# Substitutions in a minibinder against IacP

A serine, set between an aspartate and a leucine at the start of a helix, is the landmark of this site on the putative acyl carrier protein IacP from Tautonia. Around it, acidic and hydrophobic side chains faced two helices of a 78-residue minibinder.

Target sequence: MSDQDLLSSVSGAIRSCSEVARDLAIDPHSRLVEDLSLDSLDLVAVMMHLQDEHAIELDLDAVPGFEVVSDLMTELARQVRPRAA

Starting binder: SKSKKRMKNKMIRPIYEELKPFKDLRDIVRRILKEGEEDDEDDEIKKIRKVVDKIHDKLNKLFMDIIKFLGEVFKKLD

The two are predicted to dock like this:
């Protein structure tokens, strides 16, 4: 997946999982808590959405370390590329 | 490593599914406050909002502690 495809997927998941973030501008350096008002349950909801969308398993114990949208994009990219099967 | 990740996800998903209705409730409350005038709230609605917020905050912290705990357990098994 390209970086644009990753961003589209992650931003779509965020907007599906948060009423507050639905209308916000989202880019790779957007801060998950400070800019998008996402808490930990919101972030896990986003991760569950991405897992279901891509039929993959994401590393959920990485969630406490996520600070920006690009952290989510990096985790998605890591799981999508090696998982091919 | 993939087996451990799959097992962690299988343990976390049911816990998340039990908590999702409370997240949805908090999201609904946030939406109502944004769309409605706060001056229209009576004292009972304000009390309900405060309880919902407190419950959500406690559940959010508990869930993150569970995720961190599972992460630490699986790291020690490596």
């Amino acid at each position: 997946m390209s970086d644009q495809d990753l961003l589209s997927s992650v931003s779509g998941a965020i907007r599906s999982c948060s009423e507050v973030a639905r209308d916000l501008a989202i880019d790779p350096h957007s801060r998950l808590v400070e800019d998008l008002s996402l808490d930990s349950l919101d972030l896990v909801a986003v991760m569950m959405h991405l897992q279901d969308e891509h039929a993959i398993e994401l590393d959920l114990d990485a969630v406490p370390g996520f600070e920006v949208v690009s952290d989510l994009m990096t985790e998605l990219a890591r799981q999508v590329r090696p998982r091919a099967a | 490593s993939k087996s451990k990740k799959r097992m962690k996800n299988k343990m976390i998903r049911p816990i998340y599914e039990e908590l999702k209705p409370f997240k949805d409730l908090r999201d609904i409350v946030r939406r109502i406050l944004k769309e409605g005038e706060e001056d229209d709230e009576d004292d009972e609605i304000k009390k309900i909002r405060k309880v919902v917020d407190k419950i959500h905050d406690k559940l959010n912290k508990l869930f993150m502690d569970i995720i961190k705990f599972l992460g630490e357990v699986f790291k020690k098994l490596d």

All structures and binding effects here were computed, and none was measured. Each candidate was made from the running best and compared with it; substitutions always refer to the binder.

## I12H

Ile12, in the binder's first helix, rested against target Leu60. The I12H variant was predicted to engage the target less strongly than the starting design, which remained the running best. It could not be placed reliably, but a polar imidazole probably makes a poor partner for leucine.

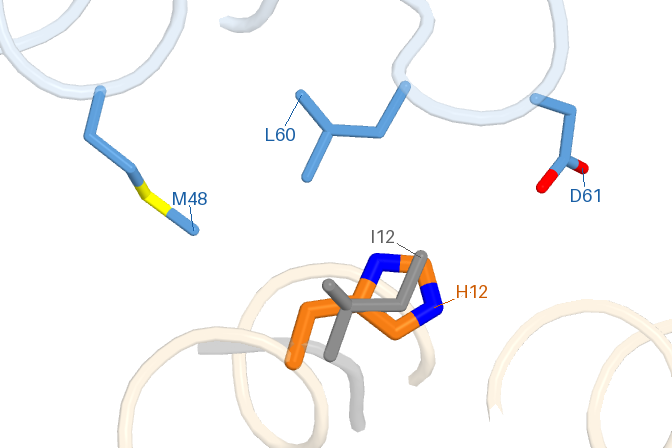
I12H near target Met48, Leu60 and Asp61, with the old side chain gray, the new one orange and target residues blue. Dashes in these pictures mark polar contacts in a single prediction; the text counts only contacts that most of the models share.

## M64T

Met64, in the second helix, touched target Ser40. M64T was predicted to bind more tightly and became the running best. Threonine hydrogen-bonded to Ser40 and packed against target Pro64, suggesting that a short, hydroxyl-bearing side chain suited this spot.

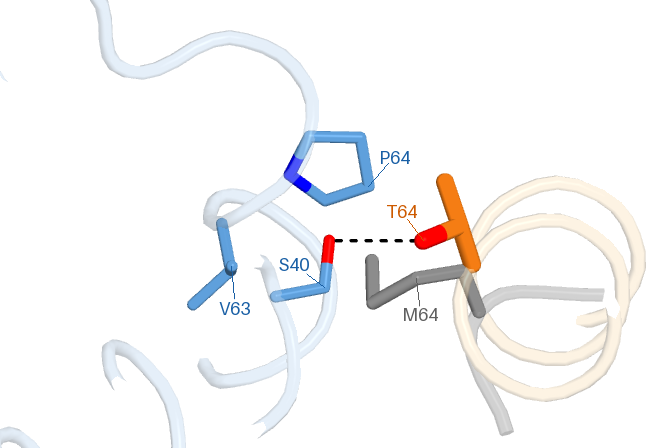
M64T beside target Ser40, Val63 and Pro64.

## E17V and K23E

Glu17 had no lasting target contact, whereas Lys23 formed a salt bridge with target Asp42, touched Leu41 and hydrogen-bonded to the Cys17 backbone. The pair was expected to weaken binding greatly and was discarded. No dependable pose emerged. Glutamate may have repelled Asp42, although neither substitution was tested alone.

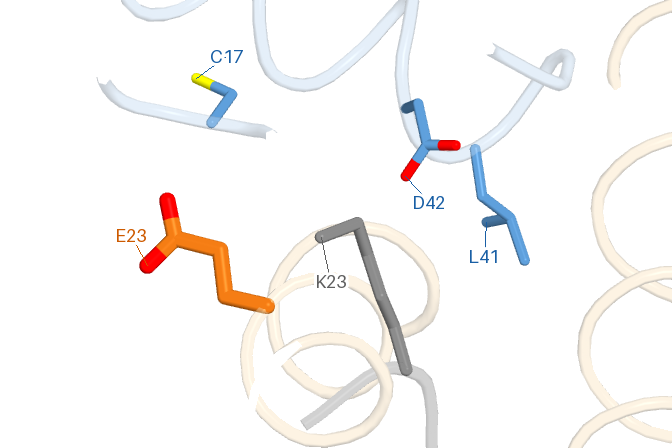
K23E overlaid on the earlier pose, with target Cys17, Leu41 and Asp42.

## I67T

Ile67 lay against target Asp61 and Pro64. In this binder, I67T reduced predicted binding and was not kept. Threonine held neither contact, probably because it offered less nonpolar surface.

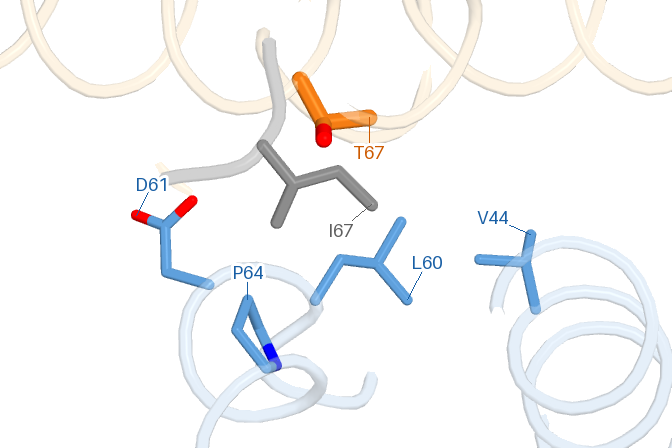
I67T with target Val44, Leu60, Asp61 and Pro64.

## K5Y and Y16L

Lys5 lay along the target's Glu57–Asp59 loop, hydrogen-bonding to the Glu57 backbone and to Gln79. Tyr16 covered target Val44, Ala45 and Met48. With K5Y and Y16L, the binder was predicted to bind far less readily, and both were dropped. Its placement was uncertain; losing either the positive charge or the aromatic ring could have been responsible.

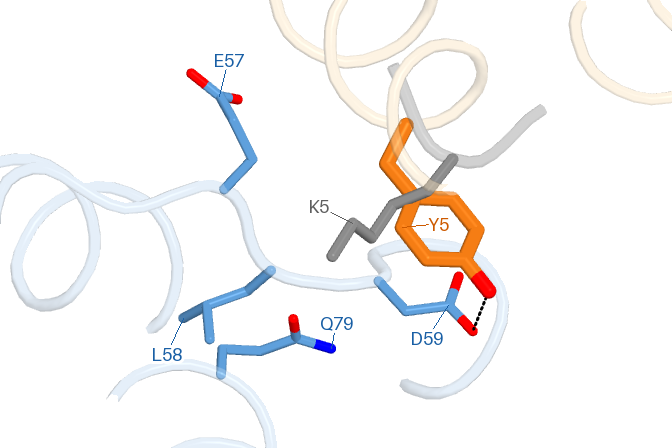
K5Y with target Glu57, Leu58, Asp59 and Gln79.

## Y16V

This candidate changed only Tyr16, the ring over target Val44, Ala45 and Met48. The Y16V variant was predicted to engage the target far less strongly and was rejected. It too lacked a trustworthy pose. Valine was probably too small to span this hydrophobic patch, as leucine may have been.

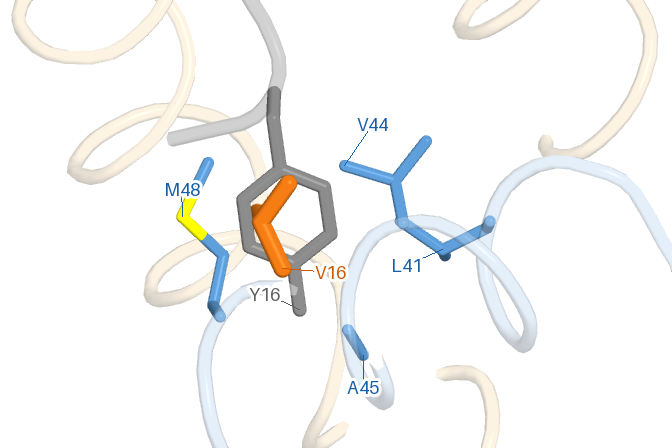
Y16V facing target Leu41, Val44, Ala45 and Met48.

## K8R and K68R

Lys8 packed against target Asp61 and formed a salt bridge with it, while Lys68 touched target Pro64. The double substitution was predicted to loosen binding, so the lysines stayed. Arg8 kept the bridge without the packing, and Arg68 made no steady contact. Conserving charge apparently did not conserve fit at one or both positions.

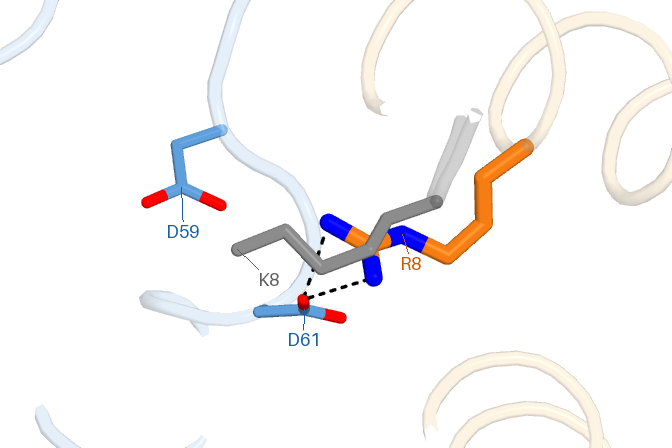
K8R near target Asp59 and Asp61.

## E17I and D27V

Glu17 had no stable partner on the target, and Asp27 only grazed target Glu19. E17I with D27V was expected to weaken binding and was set aside. The new side chains gained no contacts, and binder Lys23 lost its hydrogen bond to the target's Cys17 backbone. The cause remained unclear.

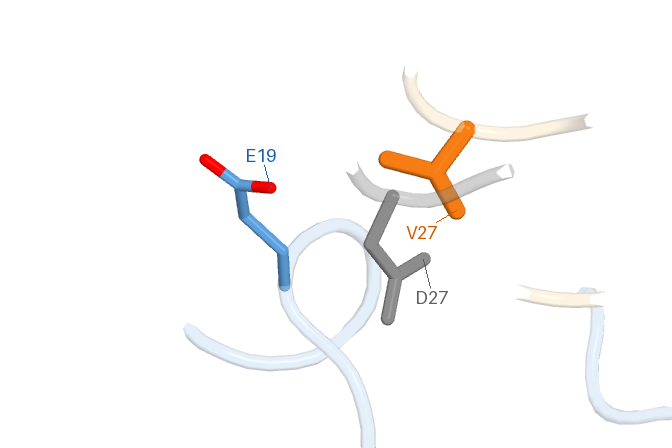
D27V beside target Glu19.

## K68Q

Lys68, lying against target Pro64, was now changed alone. K68Q reduced computed binding and was not retained. Like arginine, glutamine failed to hold the proline contact, suggesting that lysine's flexible hydrocarbon stem fitted better.

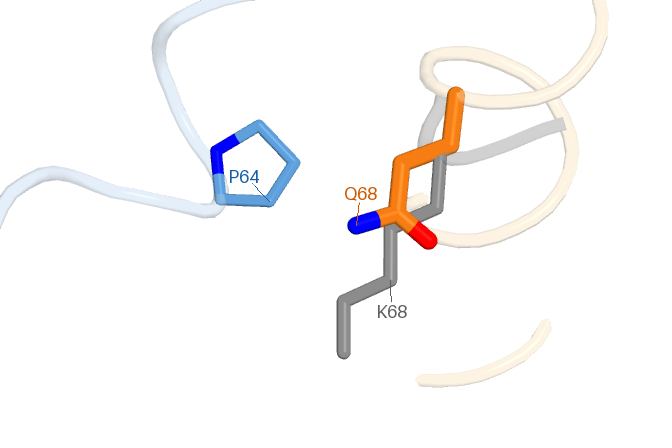
K68Q near target Pro64.

## F63I

Phe63 touched target Ser40, Leu41 and Val44. With F63I, the binder was predicted to bind more readily, and this became the running best. Isoleucine kept Ser40 and Leu41 but gave up Val44. A more compact side chain may have seated the helix more comfortably.

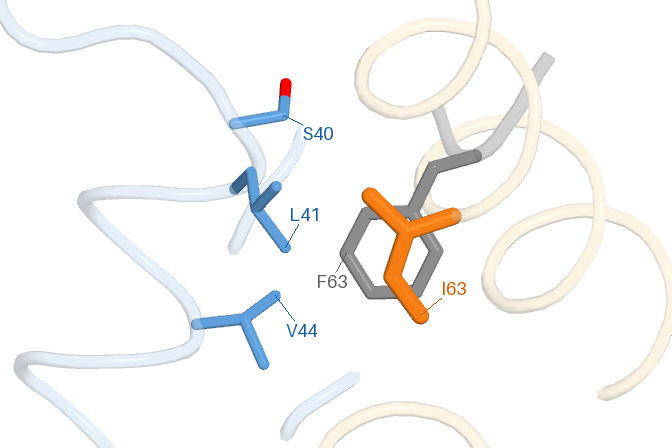
F63I with target Ser40, Leu41 and Val44.

## I32Q

Ile32, in the first helix, had no persistent target contact. The I32Q variant was predicted to engage the target about as strongly as the running best, which stood. Glutamine also found no partner, consistent with a position outside the interface.

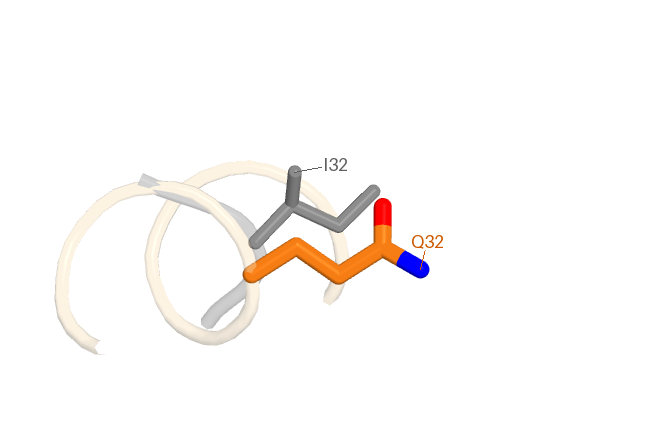
I32Q, with no target residue close enough to be drawn.

## R26I and R30S

Arg26 formed a salt bridge with target Asp39, and Arg30 touched target Val20. In the prediction, R26I with R30S was nearly indistinguishable from the running best and was not adopted. Neither new residue held a contact, but binder Lys23 picked up a bridge to Asp39, perhaps compensating.

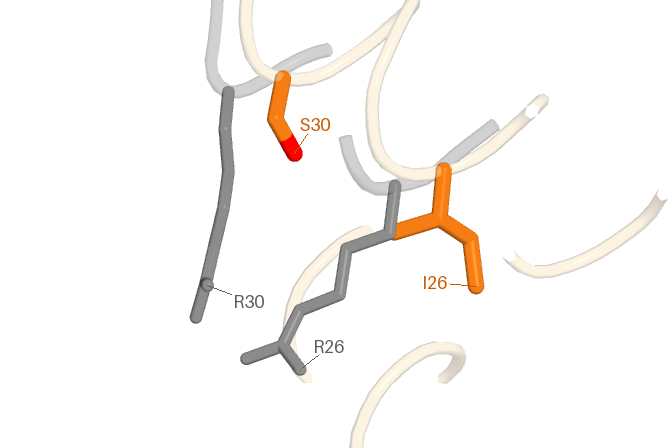
R26I and R30S, with the old binder overlaid on the new pose and no target residue near enough to be drawn.

## N60D

Binder Asn60 touched target Asp39 and hydrogen-bonded to the backbone of Ser40 and Leu41. N60D was expected to leave binding about unchanged, so asparagine stayed. Aspartate preserved those bonds despite the like charge of Asp39. Backbone NH groups at the start of a helix can donate to either side chain's oxygen, which may explain the tolerance.

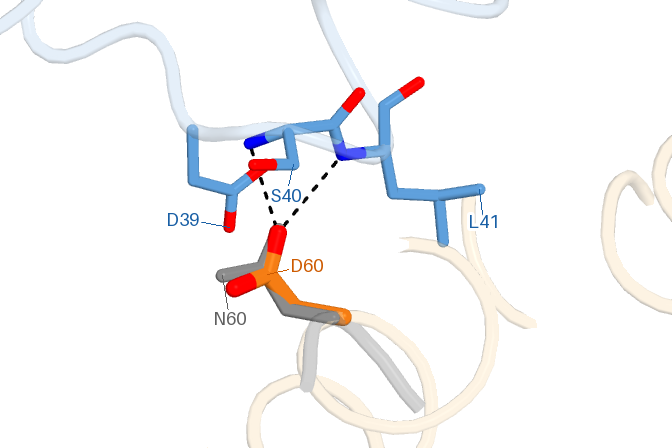
N60D at target Asp39, Ser40 and Leu41.

## K23R and I63M

Lys23 bridged to target Asp42, bonded to the Cys17 backbone and touched Leu41 and Ala45; Ile63 met target Ser40 and Leu41. Together, K23R and I63M scarcely altered predicted binding and were not carried forward. Arginine reproduced lysine's contacts, while methionine traded Ser40 for Val44. Both looked like workable replacements, though opposing effects could have canceled.

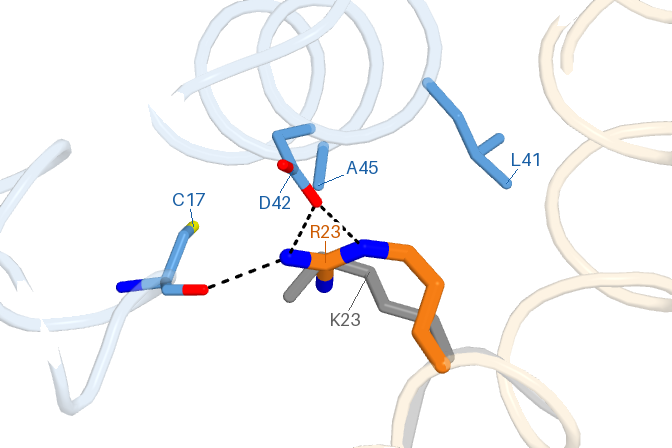
K23R with target Cys17, Leu41, Asp42 and Ala45.

## K23V and R30V

Lys23 still contacted target Cys17, Leu41, Asp42 and Ala45, and Arg30 lay against target Val20. With K23V and R30V, the binder was predicted to bind more readily, giving a new running best.

Val23 touched only Leu41, and Val30 packed against target Glu19 and Val20. Binder Arg26 took over the Asp42 salt bridge, and binder Asp27 gained contact with Ser18 and a hydrogen bond to the Glu19 backbone, although Thr64 lost its bond to Ser40. Shorter side chains may have let the first helix settle closer, but neither valine could be credited alone.

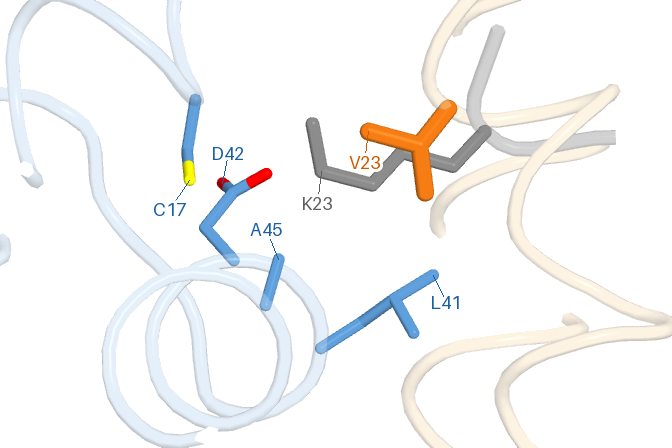
K23V with target Cys17, Leu41, Asp42 and Ala45.

## I55D and N60V

Ile55 made no regular target contact, while Asn60 bonded to the backbone of target Ser40 and Leu41. The variant carrying I55D and N60V was predicted to engage the target far less strongly and was discarded. No reliable pose was found. Valine's side chain cannot hydrogen-bond, and Asp55 might also have disturbed the binder's own fold.

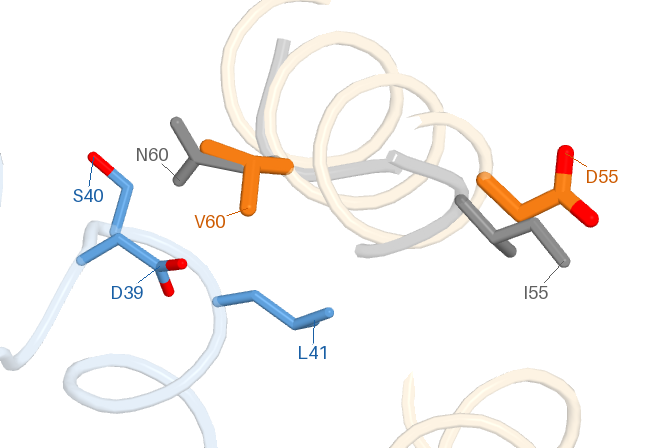
N60V and I55D, shown with target Asp39, Ser40 and Leu41.

## I63F

Ile63 now touched only target Leu41, and I63F restored the original residue. Predicted binding was far looser, so isoleucine stayed. Phenylalanine regained target Val44, and binder Leu19 recovered contact with Leu41. These gains did not explain the decline, but both comparisons at this position favored isoleucine over the rigid ring.

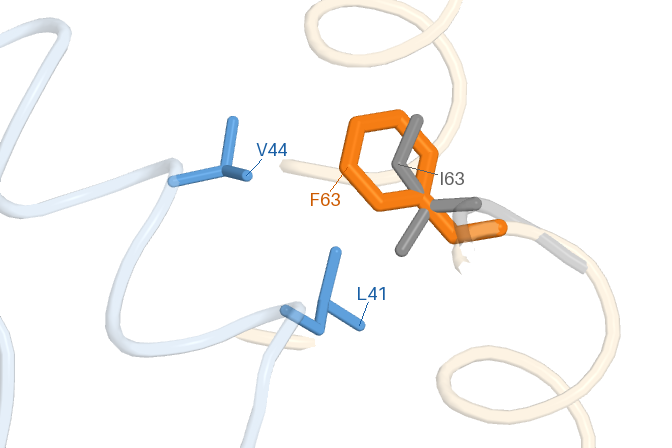
I63F beside target Leu41 and Val44.

## V30R and N60V

Val30 rested on target Glu19 and Val20, and Asn60 bonded to the target's Ser40 and Leu41 backbone. V30R with N60V was expected to weaken binding greatly and was rejected. Val60 still touched Asp39 and Leu41 but lacked the hydrogen bonds. Arg30 held no contact, and binder Asp27 lost Ser18 and Glu19. Either disruption could have contributed.

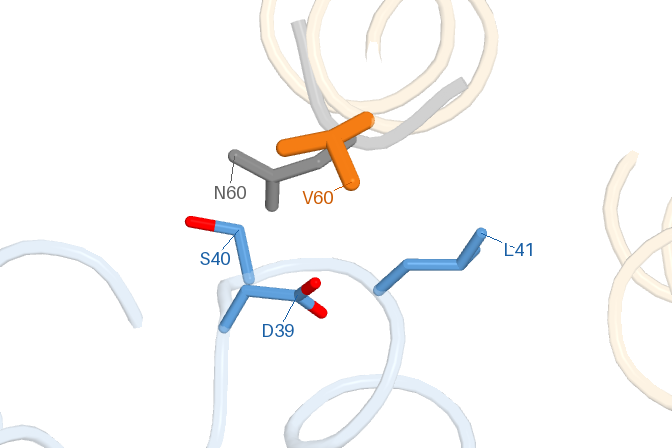
N60V at target Asp39, Ser40 and Leu41.

## H56Y

His56 hydrogen-bonded to target Asp39 and touched Leu41. In this binder, H56Y sharply reduced predicted binding and was not kept. Tyrosine bonded to Asp39 and Asp42 and still met Leu41, but binder Tyr16 lost Leu41, and binder Asp27 lost Ser18 and its bond to the Glu19 backbone. The larger ring may have displaced the first helix.

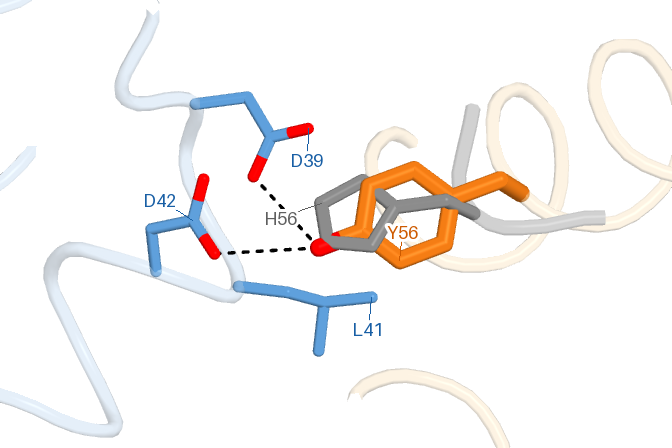
H56Y with target Asp39, Leu41 and Asp42.

## The final design

The best design carried K23V, R30V, F63I and M64T. It was predicted to bind far better than the start, with a confidently modelled interface.

Final binder: SKSKKRMKNKMIRPIYEELKPFVDLRDIVVRILKEGEEDDEDDEIKKIRKVVDKIHDKLNKLITDIIKFLGEVFKKLD

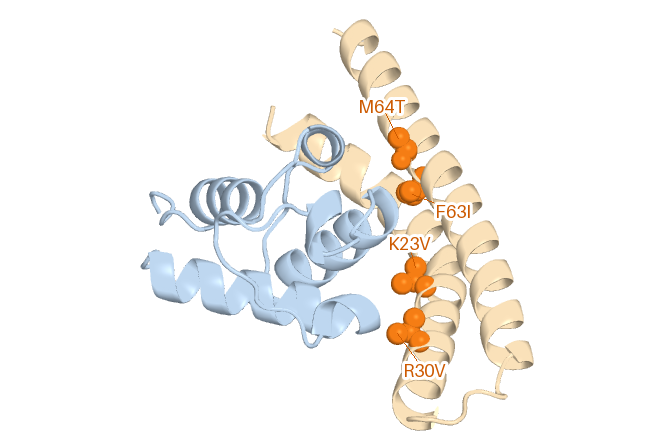
The final complex, with the target pale blue, the binder pale orange and substituted side chains as orange spheres.

## What the predictions favor

At the center, the predictions favored a hydrophobic cover for target Leu41, Val44, Ala45, Met48 and Leu60: a large ring at binder position 16, with isoleucine at 12 and 63. Beside target Asp39 and Ser40, they favored histidine at 56 and a small hydrogen-bond acceptor, asparagine or aspartate, at 60.

Valines at 23 and 30 were favored as a pair, with binder Asp27 meeting the target's Glu19 backbone. Binder Arg6, Lys8, Arg13 and Arg26 paired with target Glu57, Asp61, Asp52 and Asp42, respectively, while Lys5 and Asn9 bonded to the backbone of the Glu57–Asp59 loop. Thr64, Ile67 and Lys68 were preferred when tested, although none kept a steady contact in the final model.

The predictions argued against shrinking Tyr16, putting histidine at 12, or placing phenylalanine at 63 or tyrosine at 56, even where a larger ring added contacts. Glutamate at 23 and valine at 60 also looked unfavorable, though each was tested only alongside another substitution.